The target is a bacterial OsmC family peroxiredoxin.

Target sequence: MEQTPPPVKKYKTFSFGTSLEWSGDRQGTARSEGKPDIAVSSPPEFKGIPGVWSPEDFFVSSVEQCTMTTFLAFGLRKGIPLKSYRSTAEGTLEFADGGYRFTHIVLRPAVTVGPEWTAAQVEELFHQAHDGCLIAASMRTEVVIEPVITIA

Starting binder sequence: QPEVVRGRITQEDRRRYRRERRGLLRLFRAALGPGYTEEQIEQLVRPVLVWRIERRLARRQGATDEQLREEFGPPLSQRIIREAQ

Predicted complex (target, then binder):
Amino acid sequence: MEQTPPPVKKYKTFSFGTSLEWSGDRQGTARSEGKPDIAVSSPPEFKGIPGVWSPEDFFVSSVEQCTMTTFLAFGLRKGIPLKSYRSTAEGTLEFADGGYRFTHIVLRPAVTVGPEWTAAQVEELFHQAHDGCLIAASMRTEVVIEPVITIA
Amino acid sequence: QPEVVRGRITQEDRRRYRRERRGLLRLFRAALGPGYTEEQIEQLVRPVLVWRIERRLARRQGATDEQLREEFGPPLSQRIIREAQ
């Protein structure tokens, strides 16, 4: 009895590119095609300047942004009556496993959703967003979401 | 009055959610058969996931095992499957 081989599944690959140019001291300009330039620096903790985005800020912000966009992708498709979404995030950089790394990031989204939905439905979307967040899946850092959900 | 709910979703919660959703999809596919599309199956599974979150929220607010049994009853997945058959 002959067996056919299983079909080979093909998955689309996506590429994302940036560039970086030194501008003196521990500073530079980050660029990506078609986007505004971003001034960057080491953080003040590592002898950079205050008031400028750092690699640490981008690392934390990347998963914060991804959580929101994933939440929106699922929620808007389901007709969520979203009135507002804002968040803060905090990353912990500490000595672990023979070196410094980001061990934890806590995301603190605050959302207001109309009364057509329950808080449990909104929390389920955060679970779905956490599961579906590609940035969180790509890092060793433990990511925790502490949402505040207002139904109004 | 606005309702305000504070939550916490850890990596362990992420793994549990993934496992629960995958298990429910498998259960519903097997129980309901080829007459249901994947979209229909997903629509039936979501209320179960929400029901489980509601139950956990009630526990977090102090509900006892007896109160949970009375308010939420037997597993919602079983009820939905029975009604769909």
């Amino acid at each position: 009895m002959e067996q056919t081989p299983p079909p080979v599944k093909k998955y689309k690959t996506f590429s994302f590119g940036t560039s970086l140019e030194w501008s003196g001291d521990r500073q530079g300009t980050a660029r990506s095609e078609g986007k505004p330039d971003i001034a960057v620096s080491s953080p003040p903790e590592f002898k950079g300047i205050p008031g400028v985005w750092s690699p640490e800020d981008f690392f934390v912000s990347s998963v914060e942004q991804c959580t929101m966009t994933t939440f929106l992708a699922f929620g808007l498709r389901k007709g969520i009556p979203l009135k507002s979404y804002r968040s803060t995030a905090e990353g912990t950089l500490e000595f672990a496993d023979g070196g410094y790394r980001f061990t934890h990031i806590v995301l603190r989204p605050a959302v207001t959703v109309g009364p057509e939905w329950t808080a449990a439905q909104v929390e389920e979307l955060f679970h779905q967003a956490h599961d579906g967040c590609l940035i969180a899946a790509s890092m060793r850092t433990e990511v925790v979401i502490e949402p505040v959900i207002t139904i109004a | 009055q606005p309702e305000v709910v504070r939550g916490r979703i850890t990596q362990e919660d992420r793994r549990r959610y993934r496992r629960e959703r995958r298990g429910l999809l498998r259960l519903f596919r097997a129980a309901l058969g080829p007459g249901y599309t994947e979209e229909q199956i997903e629509q039936l599974v979501r209320p179960v996931l929400v029901w489980r979150i509601e139950r956990r929220l009630a526990r977090r607010q102090g509900a006892t095992d007896e109160q949970l049994r009375e308010e939420f009853g037997p597993p919602l997945s079983q009820r939905i499957i029975r009604e769909a058959q």

Every structure and every effect on binding described here comes from computation, not experiment.

Trial 1 makes Q78E in the binder's fourth helix, where the glutamine has no lasting contact with the target. The edit is predicted to leave binding about the same. The glutamate finds no partner either, which probably explains why the added charge matters so little. The starting design remains the running best.

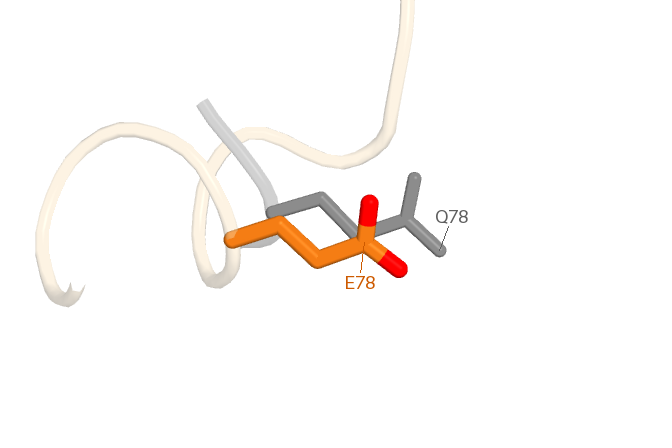
Q78E, with the old side chain gray and the new one orange; target residues, blue in these close-ups, are too distant to appear here. The close-ups each come from a single predicted structure, whose polar contacts are dashed; only those that persist from model to model count as bonds in the text.

Trial 2 is Y17Q+E39L+I53K. In the binder's first helix, Y17 hydrogen-bonds to target E124 and lies against H127, Q128 and D131. In its second helix, E39 makes no contact, while I53 rests on target A120, E123, E124 and H127. With these edits, the binder is expected to bind far worse, and they are dropped. The model cannot place the variant reliably. Losing an aromatic ring and a branched hydrophobe from the same patch is a plausible cause, but the edits cannot be separated.

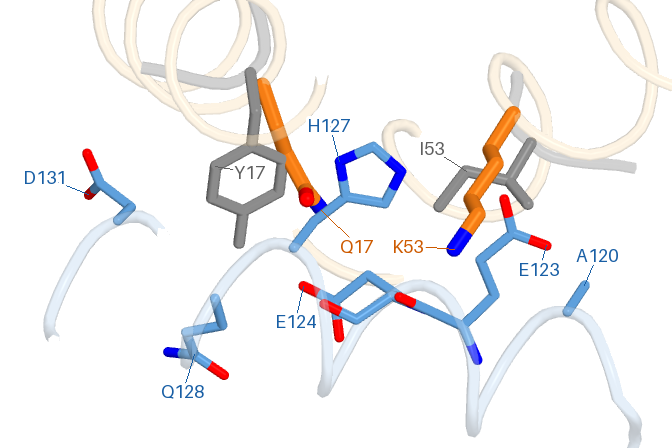
Y17Q and I53K, overlaid on the earlier pose, with target A120, E123, E124, H127, Q128 and D131.

Trial 3 is E3R+G7L+E54V. Binder strand residues E3 and G7 form backbone hydrogen bonds with target I151 and P147, respectively, and E54 in the second helix touches target A120. The predicted outcome is a large loss of affinity, so the running best stands. No trustworthy binding arrangement emerges. Leucine might crowd the paired strands, though either other edit could be responsible.

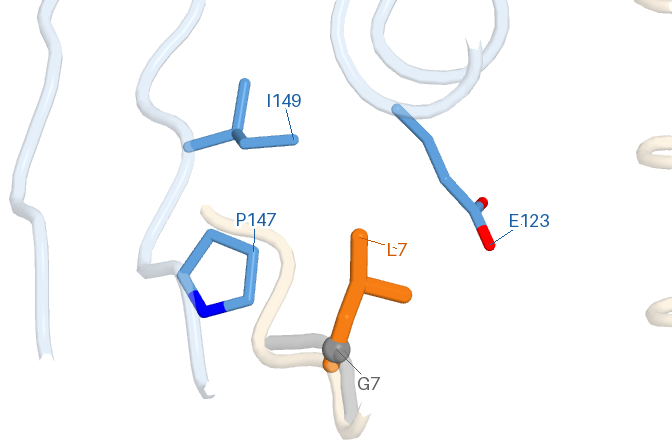
G7L near target E123, P147 and I149.

Trial 4 is G7V+T37S. Binder G7 offers only its backbone bond to target P147, and T37 sits in a loop out of contact. Incorporating the pair is predicted to boost affinity, and it becomes the running best. V7 keeps the backbone bond and adds side-chain contact with target E123 and P147, while S37 touches nothing. Valine is the likelier contributor, although it is not tested alone. It favors strand geometry and may fill a space too tight for the longer leucine.

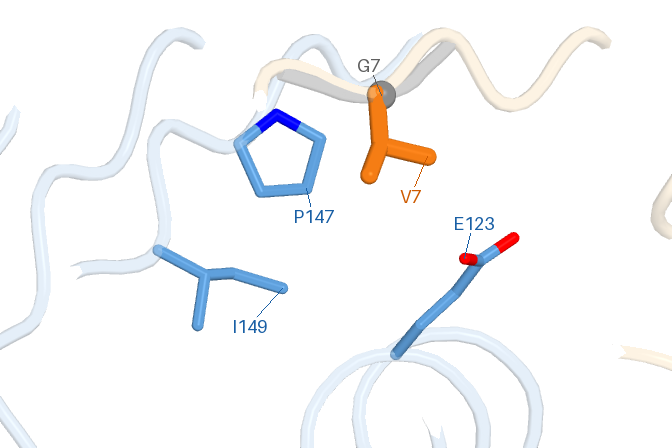
G7V near target E123, P147 and I149.

Trial 5 makes T10L in the loop after the binder's strand, where threonine grazes target V144. Worse binding is the likely result, and the edit is not kept. L10 settles against V144, but binder R8 loses its own contact with that residue. The leucine may simply displace a useful neighbor.

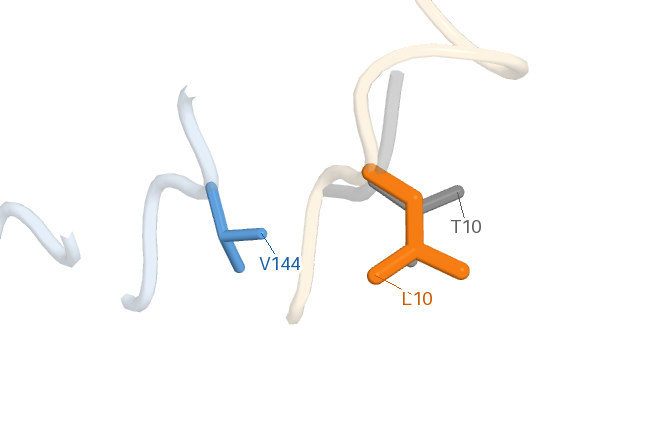
T10L beside target V144.

Trial 6 is Y17S+L57H. Binder Y17 hydrogen-bonds to target E124 and covers H127, Q128 and D131, while L57 in the second helix brushes target E123. With both applied, modelled binding is reduced, and neither is carried forward. S17 reaches only H127, H57 makes no stable contact, and binder R46 no longer lies against target E124. Serine retains a hydroxyl but lacks tyrosine's reach and broad face, which probably accounts for much of the loss.

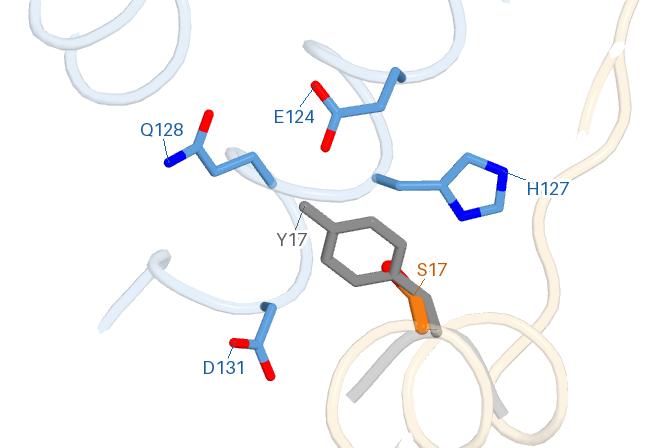
Y17S with target E124, H127, Q128 and D131.

Trial 7 makes E12A at a position in the binder's first helix that does not engage the target. The edit has essentially no predicted effect on binding and is set aside. Alanine is also out of contact, so there is apparently little to gain or lose.

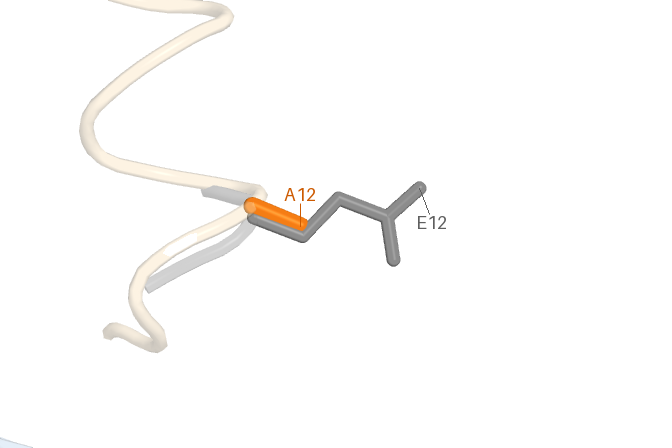
E12A, with no target residue near enough to draw.

Trial 8 makes R46F in the binder's second helix. The arginine forms a salt bridge with target E124, hydrogen-bonds to the Q121 backbone and touches W117, but also sits against the positively charged K78. With this edit, the binder is expected to bind better, and it becomes the running best. F46 nestles among target K78, W117, Q121 and E124. Binder L49 now touches E124, and binder R18 gains a hydrogen bond to the target D131 backbone. Relief of charge repulsion, together with a ring suited to tryptophan and the nonpolar stems of the surrounding side chains, seems to outweigh the lost polar bonds.

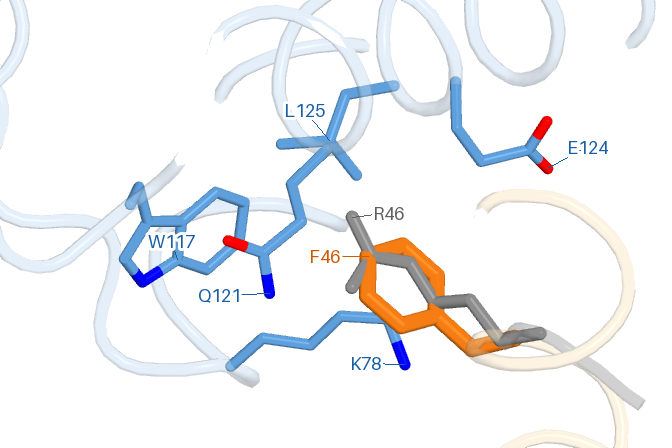
R46F among target K78, W117, Q121, E124 and L125.

Trial 9 is P2E+E54D. Near the binder's N-terminus, P2 skims target T150, I151 and A152, while binder E54 rests on target A120. The prediction is no real change in affinity, so the running best stays. E2 makes firmer contact with T150, and the shorter D54 draws back from A120. Both contacts may be peripheral, or their effects may cancel.

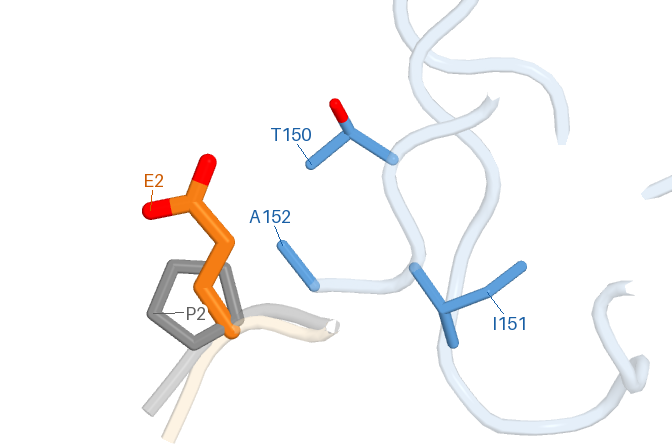
P2E beside target T150, I151 and A152.

Trial 10 is V4I+R26H. Binder strand residue V4 lightly touches target V148, I149 and T150, and R26 in the first helix has no target partner. Incorporating these edits is not expected to alter affinity, and they are left out. I4 makes the same faint contacts and H26 makes none, so the extra methyl group at position 4 seems to find nothing to fill.

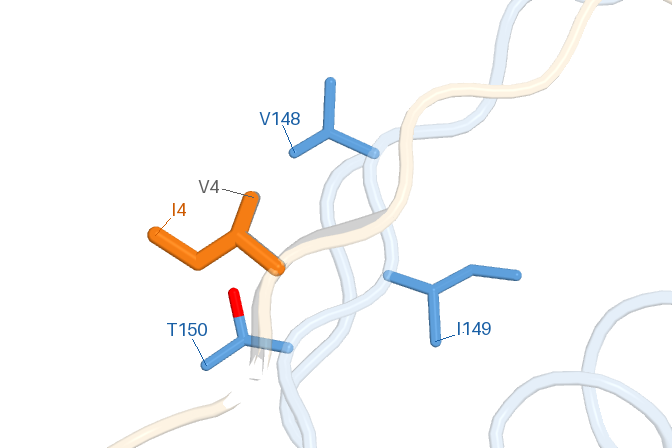
V4I beside target V148, I149 and T150.

Trial 11 is P2E+E54D+R69E. Binder P2 again starts at the fringe of target T150, I151 and A152, and E54 on A120, while R69 in the third helix is clear of the target. The computed verdict is little or no change, and the running best holds. The contacts shift as in trial 9, and E69 remains unengaged, suggesting that charge there is unimportant to the interface.

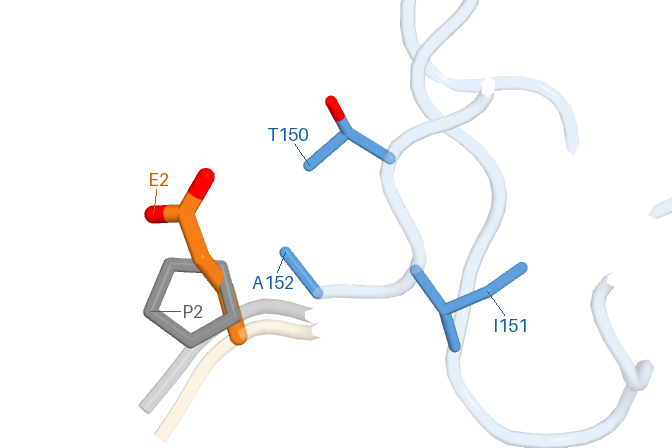
P2E next to target T150, I151 and A152.

Trial 12 is Q11N+V50K. Binder Q11 in the first helix touches target E142, and V50 in the second sits against target A120, Q121 and E124. With the pair applied, predicted binding is sharply reduced, and both edits are discarded. The variant has no dependable modelled position. A long, charged lysine probably fits poorly where valine was tucked against the target helix, even with E124 nearby, though shortening residue 11 may contribute.

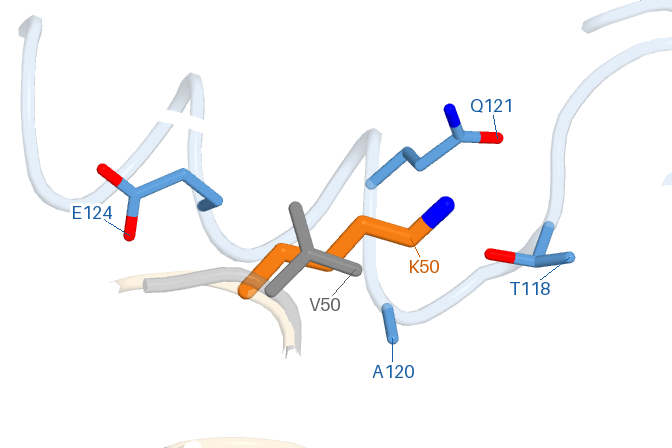
V50K, overlaid on the earlier pose, with target T118, A120, Q121 and E124.

Trial 13 is E3S+I9T. Binder E3 touches target I151 and bonds to its backbone. Binder I9 bonds to the backbone of target I145 and lies against F126, H127 and H130. The pair is predicted to weaken binding greatly and is not adopted. Both backbone bonds survive, but S3 loses the additional contact with I151, and T9 keeps only H127 among its ring-bearing neighbors. The likeliest explanation is that the smaller, more polar threonine underfills this aromatic site.

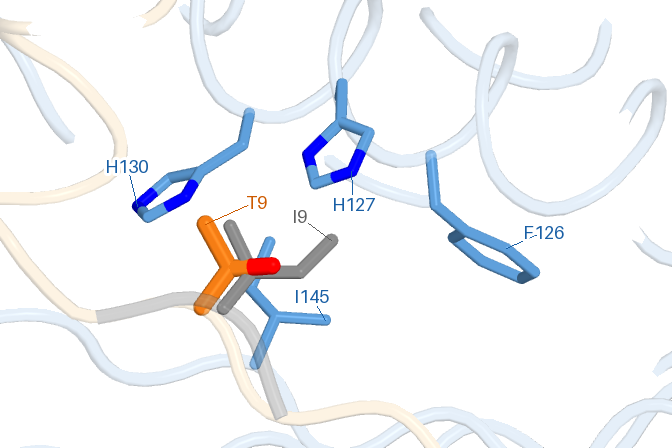
I9T with target F126, H127, H130 and I145.

Trial 14 is E12A+P47A+E54D. Binder E12 and P47, the latter in the second helix, are out of contact, while E54 touches target A120. With these edits, the binder is expected to bind better, and all are carried into the running best. Neither alanine reaches the target and D54 only grazes A120, but binder F46 gains contact with target L125. E12A and E54D appeared in earlier neutral trials, which points toward P47A without isolating it. Removing proline may let the helix seat the adjacent F46 more deeply.

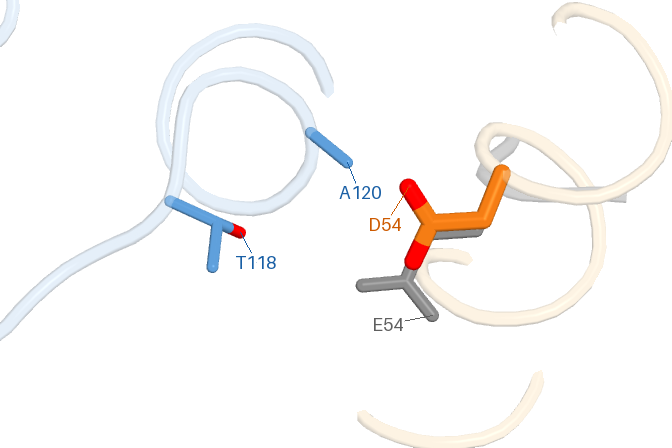
E54D near target T118 and A120.

Trial 15 makes E3I in the binder's strand, where the glutamate's backbone hydrogen-bonds to target I151. The predicted outcome is about the same affinity, and the edit is not retained. Isoleucine preserves the bond and adds nothing, suggesting that this position works mainly through its backbone.

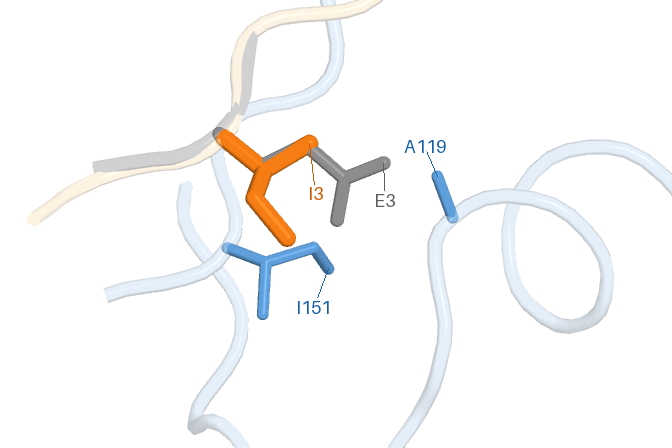
E3I near target A119 and I151.

Trial 16 is P2E+V48A. Binder P2 lightly meets target T150, I151 and A152, and V48 in the second helix has no contact. Incorporating the pair should leave modelled affinity about level, so the running best is unchanged. E2 again leans on T150, A48 touches nothing, and binder D54 moves closer to target A120. These edge contacts appear to count for little.

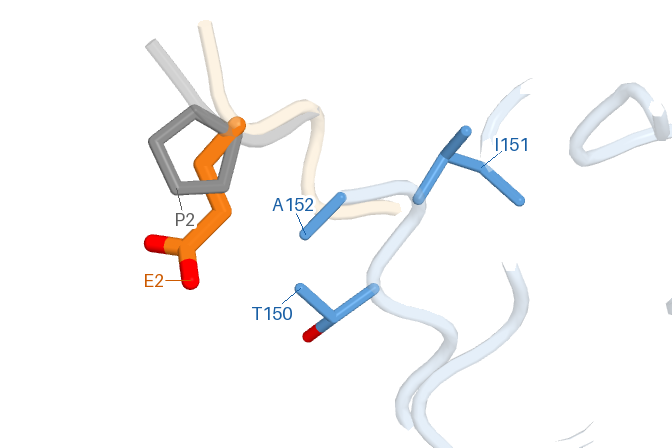
P2E alongside target T150, I151 and A152.

Trial 17 is V5P+Y17R. Binder V5 touches target A119 and pairs with the I149 backbone, while binder Y17 hydrogen-bonds to target E124 and spans H127, Q128 and D131. The forecast is much worse binding, and the edits are rejected. P5 loses contact, binder E3 and V7 lose their backbone bonds, and binder R6 leaves target V148. Proline lacks a backbone NH, so it probably unzips the paired strands. R17 forms a salt bridge with E124 and still touches H127, but gives up Q128 and D131, which may add to the loss.

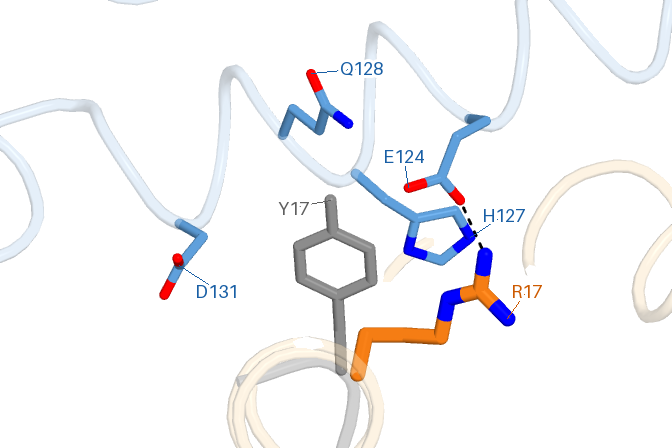
Y17R with target E124, H127, Q128 and D131.

The overall best design comes from trial 14 and carries G7V+E12A+T37S+R46F+P47A+E54D. It is predicted to bind far better than the starting design, with a confidently modelled interface.

Final binder sequence: QPEVVRVRITQADRRRYRRERRGLLRLFRAALGPGYSEEQIEQLVFAVLVWRIDRRLARRQGATDEQLREEFGPPLSQRIIREAQ

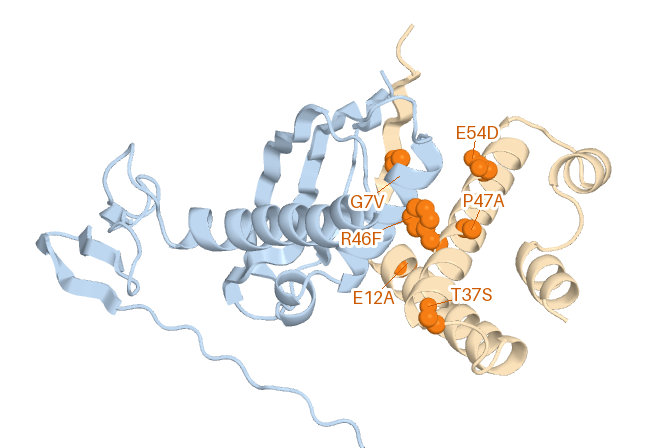
The final complex, with the target pale blue, the binder pale orange and the side chains that differ from the start as orange spheres.

The predictions favor a binder that pairs a strand with the target's I145 to I151 edge and covers the neighboring helix from A120 to D131. Binder positions 3, 5, 7 and 9 supply the backbone bonds. Position 3 accepts glutamate or isoleucine, while the favored side chains elsewhere are branched and nonpolar: valine at 5 against target A119, valine at 7 against E123 and P147, and isoleucine at 9 against F126, H127 and H130.

On the binder's helices, the predictions favor tyrosine at 17, reaching from target E124 to D131, and phenylalanine at 46, between target K78, W117 and L125, with alanine beside it at 47. Nonpolar V50 and I53 cover target A120 and E124. Binder R8 and R18 form salt bridges with target E146 and D131, and binder R14 bonds to the H130 and D131 backbone, although no trial tests these arginines.

Leucine at 10 and a positive charge at 46, next to target K78, are disfavored. On the less certain evidence of combined edits, so are proline at 5, leucine at 7, threonine at 9, lysine at 50 or 53, and glutamine, serine or arginine at 17. Although the target helix carries several acidic residues, the predictions favor close-fitting nonpolar and aromatic side chains there over added positive charge.